Scientist: The target is a LAGLIDADG homing endonuclease from Littorina saxatilis, possibly just one domain of it, and the binder is an antibody Fv. Residues are numbered sequentially along each chain shown.

Target: MCQDFPNGSLKVIDRLPQPHNSTSYKEAKTLLQRKKKENWKKRNGDYNPQEDPINKLDRRSQTTIFRLRTGHCGLKKHLKRLGLADDALCECGSEEQTPEHILQNCPHLETIRQKFWQEETSVGAKLWGPADKLRKTADFLATTGLRI

Starting heavy and light chains: VH: EVQLQQSGPELVQPGASVKISCKTSGYPFTRYWTHWVKQSHGKSLEWIGGIRPKDGRTSYKQSFKDKATLTVDKSSSTAYMELNSLTSEDSAVYYCATSVFDYWGQGTLVTVSA VL: DILLTQSPAILSVSPGERVSFSCRASQSIYLGLHWFQQRINGSPRLLIEYASRRESGIPSRFSGSGSGTDFTLTINSVESEDIADYYCQQQFGLKHTFGSGTKLEIK

This is the structural model for those sequences.
Amino acid sequence: MCQDFPNGSLKVIDRLPQPHNSTSYKEAKTLLQRKKKENWKKRNGDYNPQEDPINKLDRRSQTTIFRLRTGHCGLKKHLKRLGLADDALCECGSEEQTPEHILQNCPHLETIRQKFWQEETSVGAKLWGPADKLRKTADFLATTGLRI
Amino acid sequence: EVQLQQSGPELVQPGASVKISCKTSGYPFTRYWTHWVKQSHGKSLEWIGGIRPKDGRTSYKQSFKDKATLTVDKSSSTAYMELNSLTSEDSAVYYCATSVFDYWGQGTLVTVSA
Amino acid sequence: DILLTQSPAILSVSPGERVSFSCRASQSIYLGLHWFQQRINGSPRLLIEYASRRESGIPSRFSGSGSGTDFTLTINSVESEDIADYYCQQQFGLKHTFGSGTKLEIK
Repeated sequence: MCQDFPNGSLKVIDRLPQPHNSTSYKEAKTLLQRKKKENWKKRNGDYNPQEDPINKLDRRSQTTIFRLRTGHCGLKKHLKRLGLADDALCECGSEEQTPEHILQNCPHLETIRQKFWQEETSVGAKLWGPADKLRKTADFLATTGLRI
Repeated sequence: EVQLQQSGPELVQPGASVKISCKTSGYPFTRYWTHWVKQSHGKSLEWIGGIRPKDGRTSYKQSFKDKATLTVDKSSSTAYMELNSLTSEDSAVYYCATSVFDYWGQGTLVTVSA
Repeated sequence: DILLTQSPAILSVSPGERVSFSCRASQSIYLGLHWFQQRINGSPRLLIEYASRRESGIPSRFSGSGSGTDFTLTINSVESEDIADYYCQQQFGLKHTFGSGTKLEIK
């Protein structure tokens, strides 16, 4: 599964239900977390949280990587899903503003991506690689000044 | 060592065209944008545009879209800027620079005289 | 296009004084503001990238701060070699903009 939640050729996680029934809301959040864990397994094999390199990062970097992995971050696709933005489109105008768009495609960030990654680097390496790769991704986000 | 070596000064007639070269070395030219900057005498720096050699993608300041044409020769790691329909307003020093502007050429003086 | 407004146009100070250069963007550019030095007859030289990250080889008396729309370059103790024009530049997106510059003079 790719980052095509509402449009494109990829399957997406549906919007969370409106919180008017705490049991139903909690069940929807649990399903969302399971789908994200399943996506991780497809990329990295069986997930073991105690062996996850994210545990080696400082707290601020952990939060950054976690938000990018889950998509629960202050980017427009997520904000649109919560009703906090009018659309999901990145300011660049080319794609929805998602973690993958920020890390790989957004033309507004090409120069800073080239500064941080001297070679072509996959989303998998940026979000699920060894601790030094995760720190680089966290530093990239800090350097952009984007609020996530 | 990263180097950007520009072609020499140009003295040209109004209405003519000029093509300035920027030969690069010491870094992966095809991956990174090359930028061009104009500086008229006693005036500030003005970004003209940039080109990414890998695929030839360009970006221009709107006021230069009909004035400047950016090209590259990947085999020689050389970027080019052609200025057309020259007027006295085009008399300036022109610089090339790397994608993050950490390295600059020495500048090329273009003088347009009647 | 994103406009960068630098102020003042000229700073005149004595050696050893602290000086600050101002740059304001017409819209938020987050941390995407960079500072350059240009000495007479020289090519521009990158001093600070992404608001506060000093380029390698730049003396520690230079520092940058700010985010969003308001940015400052500071020289803690001016030296005679700092006589130059100083420019801010934004690298947000694929189109870039320079400010008009501030000339630093030493009394």

How does the starting design sit?

Colleague: It straddles a helix and its neighbouring loops. In the model, heavy R31, Y32 and W33 reach target E110, Q114 and the stretch from W117 to E119, while heavy R52 forms a salt bridge with target E110 and heavy V100 packs against T111. The light chain covers the other side: Y30 and L31 near target G145 and L146, E49 paired with K115, Y50 over I112, K115 and T143, R53 paired with D139, and F92, G93 and L94 along P107 and H108. Structures and binding changes alike are computer predictions, and no experiment has checked them.

Scientist: Start with light Y50W, in CDR-L2. How does that mutant compare?

Colleague: It underperforms the parent sequence by a wide margin in silico. Y50 rests on target I112, K115 and T143, and with W50 the model finds no reliable placement for the side chain. Tryptophan is bulkier, so the likely problem is room. The parent sequence stays as it is.

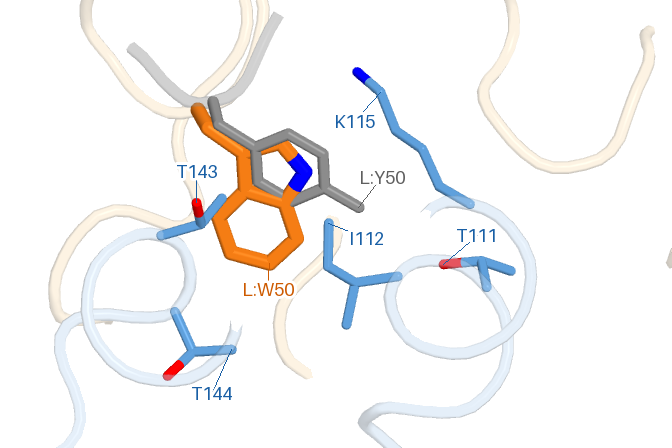
Light Y50W, with the old side chain in gray, the new one in orange and target residues including I112, K115 and T143 in blue. Dashes in these pictures mark polar contacts in a single prediction; only those that persist from model to model count as bonds in the text.

Scientist: Next is a double mutant, heavy S99Q + light L94F, one mutation in each chain's third CDR loop.

Colleague: Predicted binding drops far below the parent sequence. Heavy S99 only grazes target T111 and Q114, and light L94 packs on P107; neither replacement settles into a dependable position. Both side chains grow, which may crowd the interface, but the pair can't say which mutation matters more. Neither is kept.

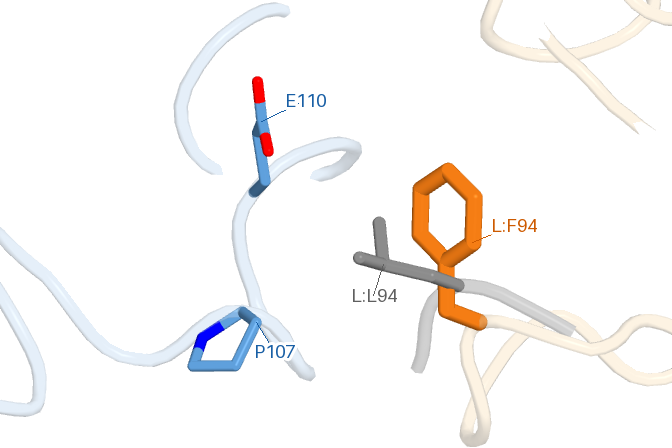
Light L94F laid onto the earlier design's pose, near target P107 and E110.

Scientist: What about heavy Y32R + light L94F?

Colleague: Again the mutant is far behind the parent sequence in the predictions. Heavy Y32 lies against target Q114, and R32 has no trustworthy pose there; F94 has none near P107 either. Swapping an aromatic ring for a charged chain may suit Q114 poorly, though L94F is present too, so the blame stays shared. The parent sequence is unchanged.

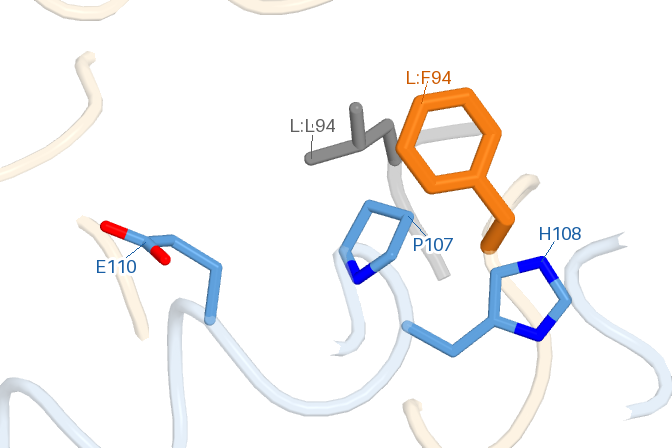
Light L94F beside target P107, H108 and E110.

Scientist: Now heavy S99T on its own, in CDR-H3.

Colleague: This one outperforms the parent sequence in silico. S99 merely brushes target T111 and Q114, whereas T99 packs on both and hydrogen-bonds to Q114. Threonine keeps serine's hydroxyl and adds a methyl group, which probably accounts for the fuller contact. Heavy Y32 also reaches target Q118, and light Q91 now touches T111. T99 carries forward into the new parent sequence.

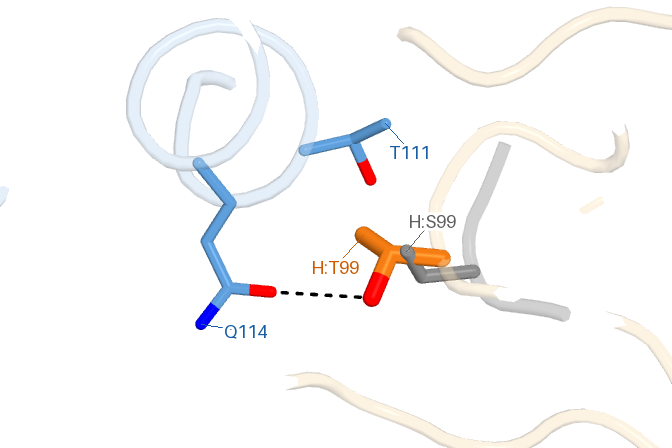
Heavy S99T facing target T111 and Q114.

Scientist: With T99 in place, take heavy R31I + V100K.

Colleague: The mutant falls a long way short of the parent sequence by prediction. R31 is busy: its backbone hydrogen-bonds to target Q114, its side chain hydrogen-bonds to the backbone of W117 and Q118, and it packs on Q118 and E119 and forms a salt bridge with E120. Isoleucine has no charge to offer that acidic stretch, a plausible reason for the loss. V100 makes only light contact with T111 and K115. Neither new side chain is placed with confidence, and the two effects can't be separated. T99 remains the latest change kept.

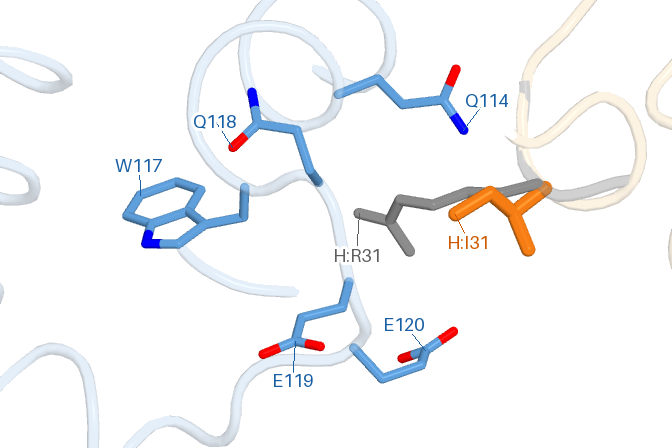
Heavy R31I laid onto the earlier design's pose, near target Q114, W117, Q118, E119 and E120.

Scientist: Back to the light chain, with F92Y + L94F in CDR-L3.

Colleague: It badly underperforms in silico, even though the local contacts look respectable. F92 packs on target H108; Y92 keeps that, adds L109 and hydrogen-bonds to E91. F94 shifts from P107 to E110. Meanwhile heavy R31 loses its hydrogen bond to the backbone of W117 and its packing on Q118 and E119. That loss may contribute, but the contacts don't fully explain so large a drop, nor which mutation drives it. The parent sequence stands.

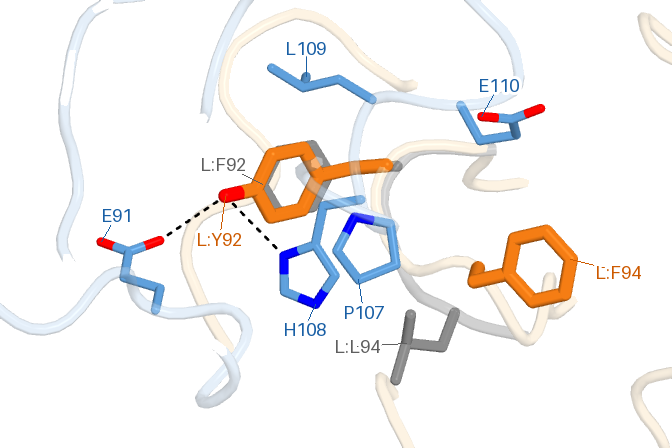
Light F92Y and L94F among target E91, P107, H108, L109 and E110.

Scientist: Then heavy W33T + light L31S?

Colleague: The mutant underperforms the parent sequence, though less severely than a collapse. W33 packs on target E110, hydrogen-bonds to it, and makes a backbone hydrogen bond to Q114; T33 just skims Q114. On the light side, L31 gives up its packing on G145, while S31 forms a backbone-to-backbone hydrogen bond with T144. Heavy R31 also loses its hydrogen bonds to Q114, W117 and Q118. Less side-chain surface at both positions is a reasonable suspect, with no way to apportion it. Both mutations are dropped.

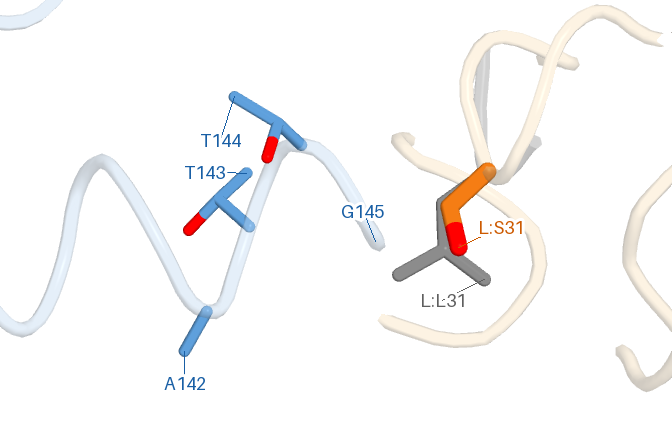
Light L31S near target A142, T143, T144 and G145.

Scientist: Consider heavy R31Q + light L94S.

Colleague: Predicted binding is far weaker than the parent sequence's. R31 has the same broad set of contacts as before, from target Q114 to the salt bridge with E120, and L94 packs on P107. Neither Q31 nor S94 finds a firm position. Glutamine can still hydrogen-bond but is uncharged, so losing the positive charge could hurt; the smaller, polar S94 may hurt as well. The parent sequence doesn't change.

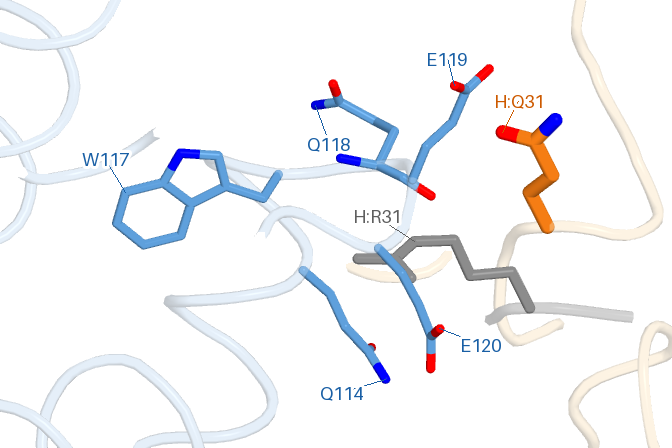
Heavy R31Q near target Q114, W117, Q118, E119 and E120.

Scientist: How about heavy T99E + light L31M?

Colleague: Far worse than the parent sequence, according to the predictions. T99 packs on target T111 and Q114 and hydrogen-bonds to Q114, while L31 packs on G145. The model can't place E99 or M31 reliably. A larger, charged side chain where compact threonine fits may be costly, but M31 came along with it, so that remains a guess. T99 and L31 both stay.

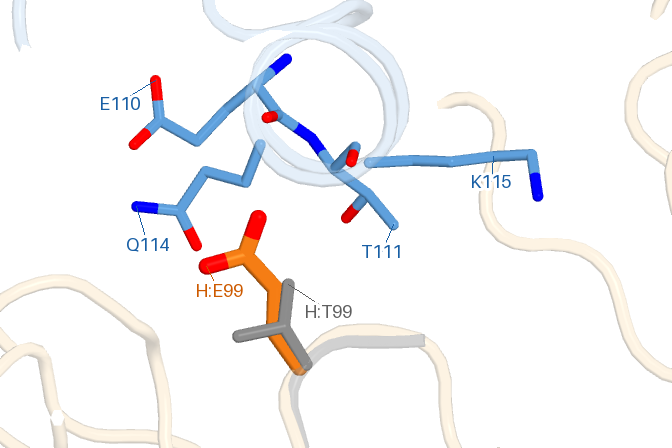
Heavy T99E laid onto the earlier design's pose, near target E110, T111, Q114 and K115.

Scientist: Light L31N + L94F puts both mutations in the light chain.

Colleague: That mutant trails the parent sequence heavily in silico. L31 normally packs on target G145 and L94 on P107, and both replacements lack a credible pose. Asparagine trades a greasy side chain for a polar one, which could weaken the packing at G145. L94F is a confounder once more, and the parent sequence holds.

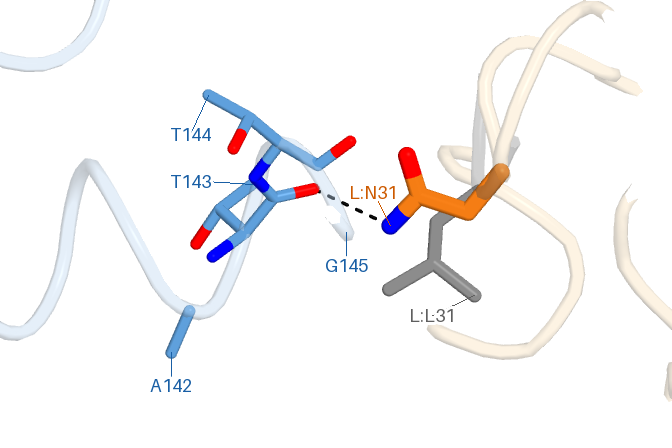
Light L31N near target A142, T143, T144 and G145.

Scientist: And heavy Y32N + light L31D?

Colleague: The prediction is a steep loss against the parent sequence. Y32 packs on target Q114 and Q118, and L31 on G145; N32 and D31 are both left without a clear position. Here a ring and a greasy chain give way to smaller polar or charged groups, so lost packing is the simplest inference, shared between the two. Nothing carries forward.

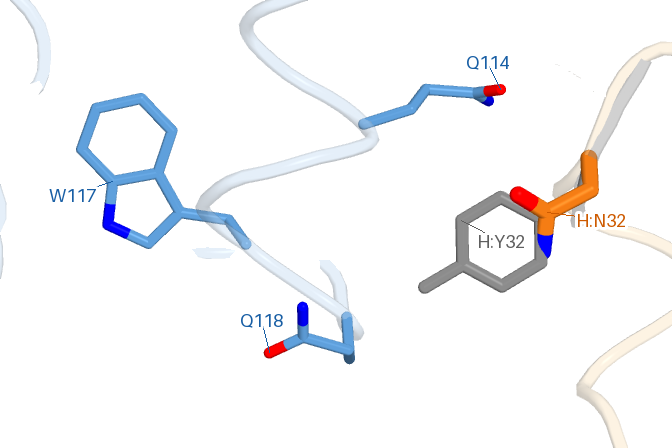
Heavy Y32N laid onto the earlier design's pose, near target Q114, W117 and Q118.

Scientist: Light F92T is a single mutation. What does it show?

Colleague: It underperforms heavily in silico, and here the effect belongs to one position. F92 packs on target H108, while T92 has no dependable placement. Threonine lacks the aromatic ring and much of the bulk, which probably leaves H108 poorly covered. F92 is retained.

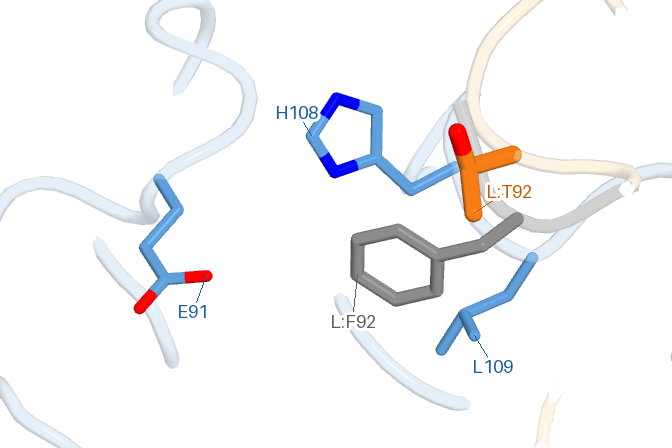
Light F92T laid onto the earlier design's pose, near target E91, H108 and L109.

Scientist: Now light Y30R + G32L, both in CDR-L1.

Colleague: The double mutant outperforms the parent sequence by a large margin in the predictions. Y30 hydrogen-bonds to target E91 and packs on L146; R30 forms a salt bridge with E91 and packs on G145 and L146. G32 makes no lasting contact, whereas L32 lightly touches H108, L109, I112, T143 and T144. Opposite charges at E91 offer a sensible reason, but the share owed to L32 is unknown. Heavy Y32 loses its contact with Q118. R30 and L32 join T99 in the new parent sequence.

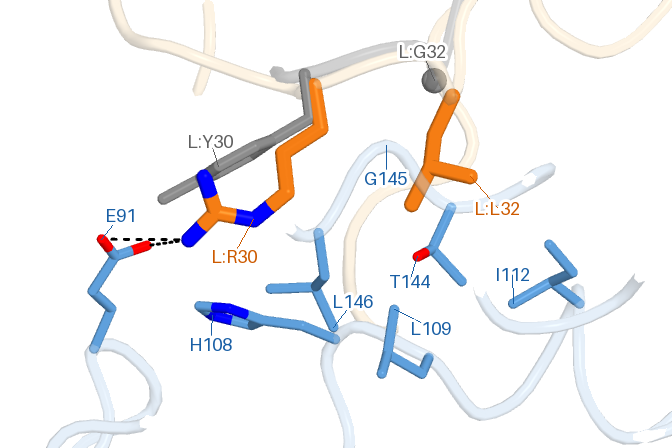
Light Y30R and G32L near target E91, H108, L109, I112, T144, G145 and L146.

Scientist: From there, light L32F + F92S?

Colleague: Predicted binding falls far below the new parent sequence. L32 has only glancing contacts with its target neighbours and F92 packs on H108; neither F32 nor S92 can be placed with assurance. Serine is small and has no ring, so it likely covers H108 poorly, in keeping with F92T. Whether F32 does harm of its own is unresolved. L32 and F92 stay.

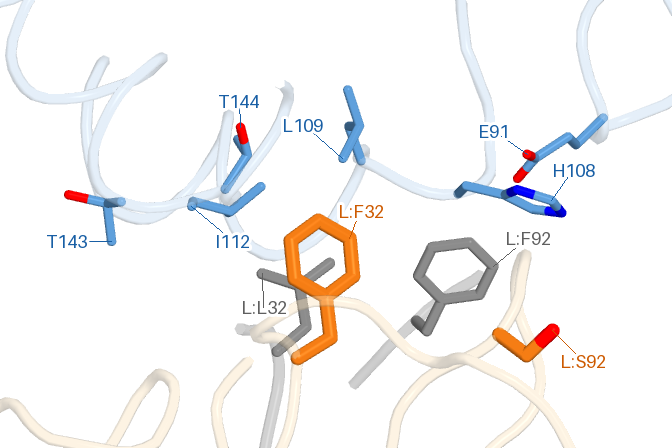
Light L32F and F92S laid onto the earlier design's pose, near target E91, H108, L109, I112, T143 and T144.

Scientist: Light R53L, alone, in CDR-L2.

Colleague: It lags far behind the parent sequence in silico. R53 forms a salt bridge with target D139, hydrogen-bonds to T143 and packs on it; L53 makes no lasting contact with the target. Leucine cannot pair with an acidic residue, which is probably the main cost. Heavy Y32 regains its contact with Q118, without rescuing the prediction. R53 remains.

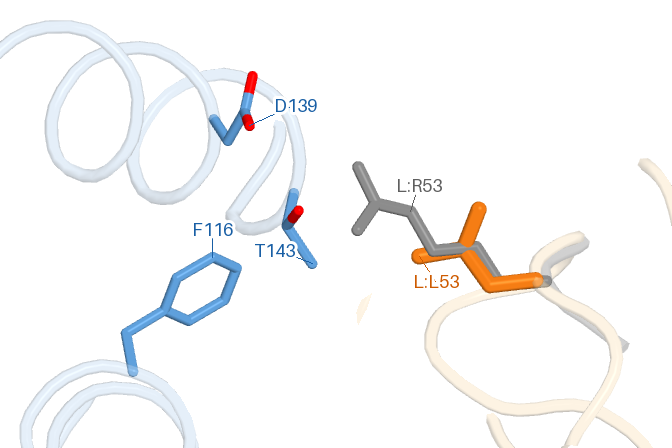
Light R53L near target F116, D139 and T143.

Scientist: Heavy R31N + V100A next.

Colleague: The mutant is predicted to bind much less well than the parent sequence. N31 keeps the backbone hydrogen bond to target Q114 but loses the side-chain hydrogen bonds to the backbone of W117 and Q118, plus the packing on Q118 and E119. V100 packs on T111, and A100 only skims it. Shorter side chains at both positions offer a simple explanation, though not a division of blame. The parent sequence is kept.

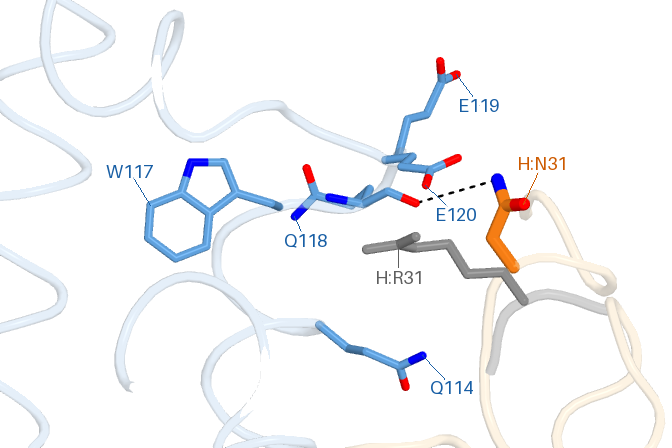
Heavy R31N near target Q114, W117, Q118, E119 and E120.

Scientist: And heavy Y32S + T99L?

Colleague: This pair outperforms the parent sequence in silico. Y32 packs on target Q114, and S32 touches nothing consistently. T99 gives up its hydrogen bond to Q114, but L99 packs on T111, Q114 and K115, so extra greasy surface may help. Elsewhere, heavy W33 hydrogen-bonds to Q114, heavy R57 forms a salt bridge with E110, and the light G93 backbone hydrogen-bonds to T111. Heavy R31 loses its hydrogen bonds to Q114, W117 and Q118. The two mutations aren't separated; S32 and L99 both enter the parent sequence.

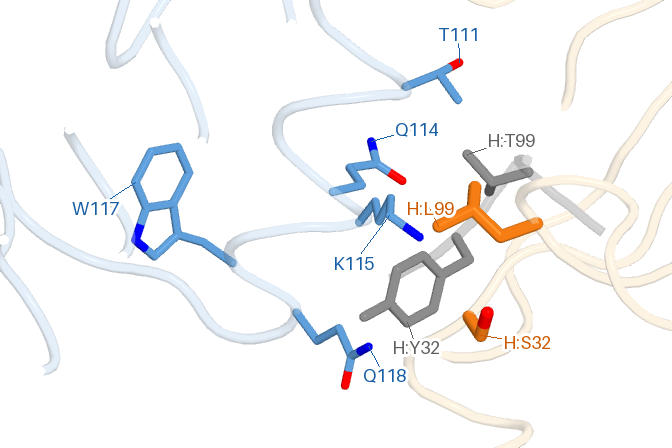
Heavy Y32S and T99L near target T111, Q114, K115, W117 and Q118.

Scientist: Which design finishes best overall?

Colleague: The one carrying heavy Y32S + S99L and light Y30R + G32L. It is predicted to outperform the starting design by a large margin, with a confidently modelled interface.

Final heavy and light chains: VH: EVQLQQSGPELVQPGASVKISCKTSGYPFTRSWTHWVKQSHGKSLEWIGGIRPKDGRTSYKQSFKDKATLTVDKSSSTAYMELNSLTSEDSAVYYCATLVFDYWGQGTLVTVSA VL: DILLTQSPAILSVSPGERVSFSCRASQSIRLLLHWFQQRINGSPRLLIEYASRRESGIPSRFSGSGSGTDFTLTINSVESEDIADYYCQQQFGLKHTFGSGTKLEIK

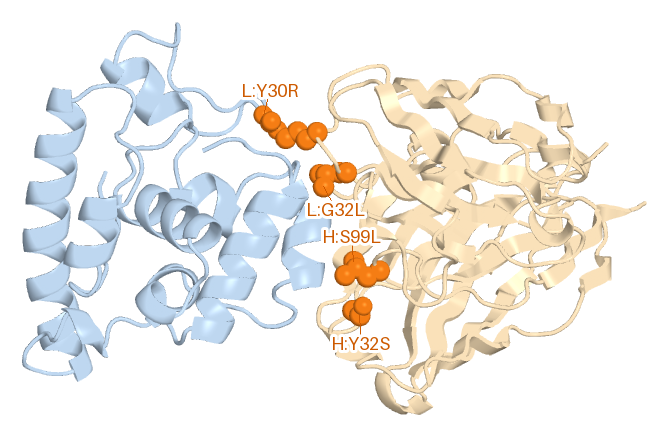
The whole final complex, target in pale blue and binder in pale orange, with side chains that differ from the start as orange spheres.

Scientist: So what does this target want from a binder?

Colleague: The predictions favor charge pairing at its edges and well-fitted, mostly greasy or aromatic contacts between. The clearest evidence comes from single mutations in the light chain: keep R53 for target D139 and T143, Y50 over I112, K115 and T143, and F92 against H108. Leucine, tryptophan and threonine, respectively, all do badly there. Light R30 suits acidic E91, though its gain arrives together with L32. Light E49 pairs with K115 but is never varied.

At heavy 99, threonine beats serine on its own, and leucine does better still alongside S32. Glutamine and glutamate do poorly, each with a partner mutation, so a compact or greasy side chain looks safer than a long polar or charged one.

Other lessons are softer. Replacing heavy R31, W33 or V100, or light L31 or L94, never helps, but always in pairs. R31 still seems worth keeping: in the final model it forms a salt bridge with target E119. Heavy 32 tolerates serine beside L99, while arginine and asparagine fail in other pairs, so an aromatic ring isn't essential there. Avoid giving up the charge at light 53, shrinking light F92 or enlarging light Y50, and read local contacts cautiously: light F92Y + L94F makes plenty and is still predicted to bind far less well.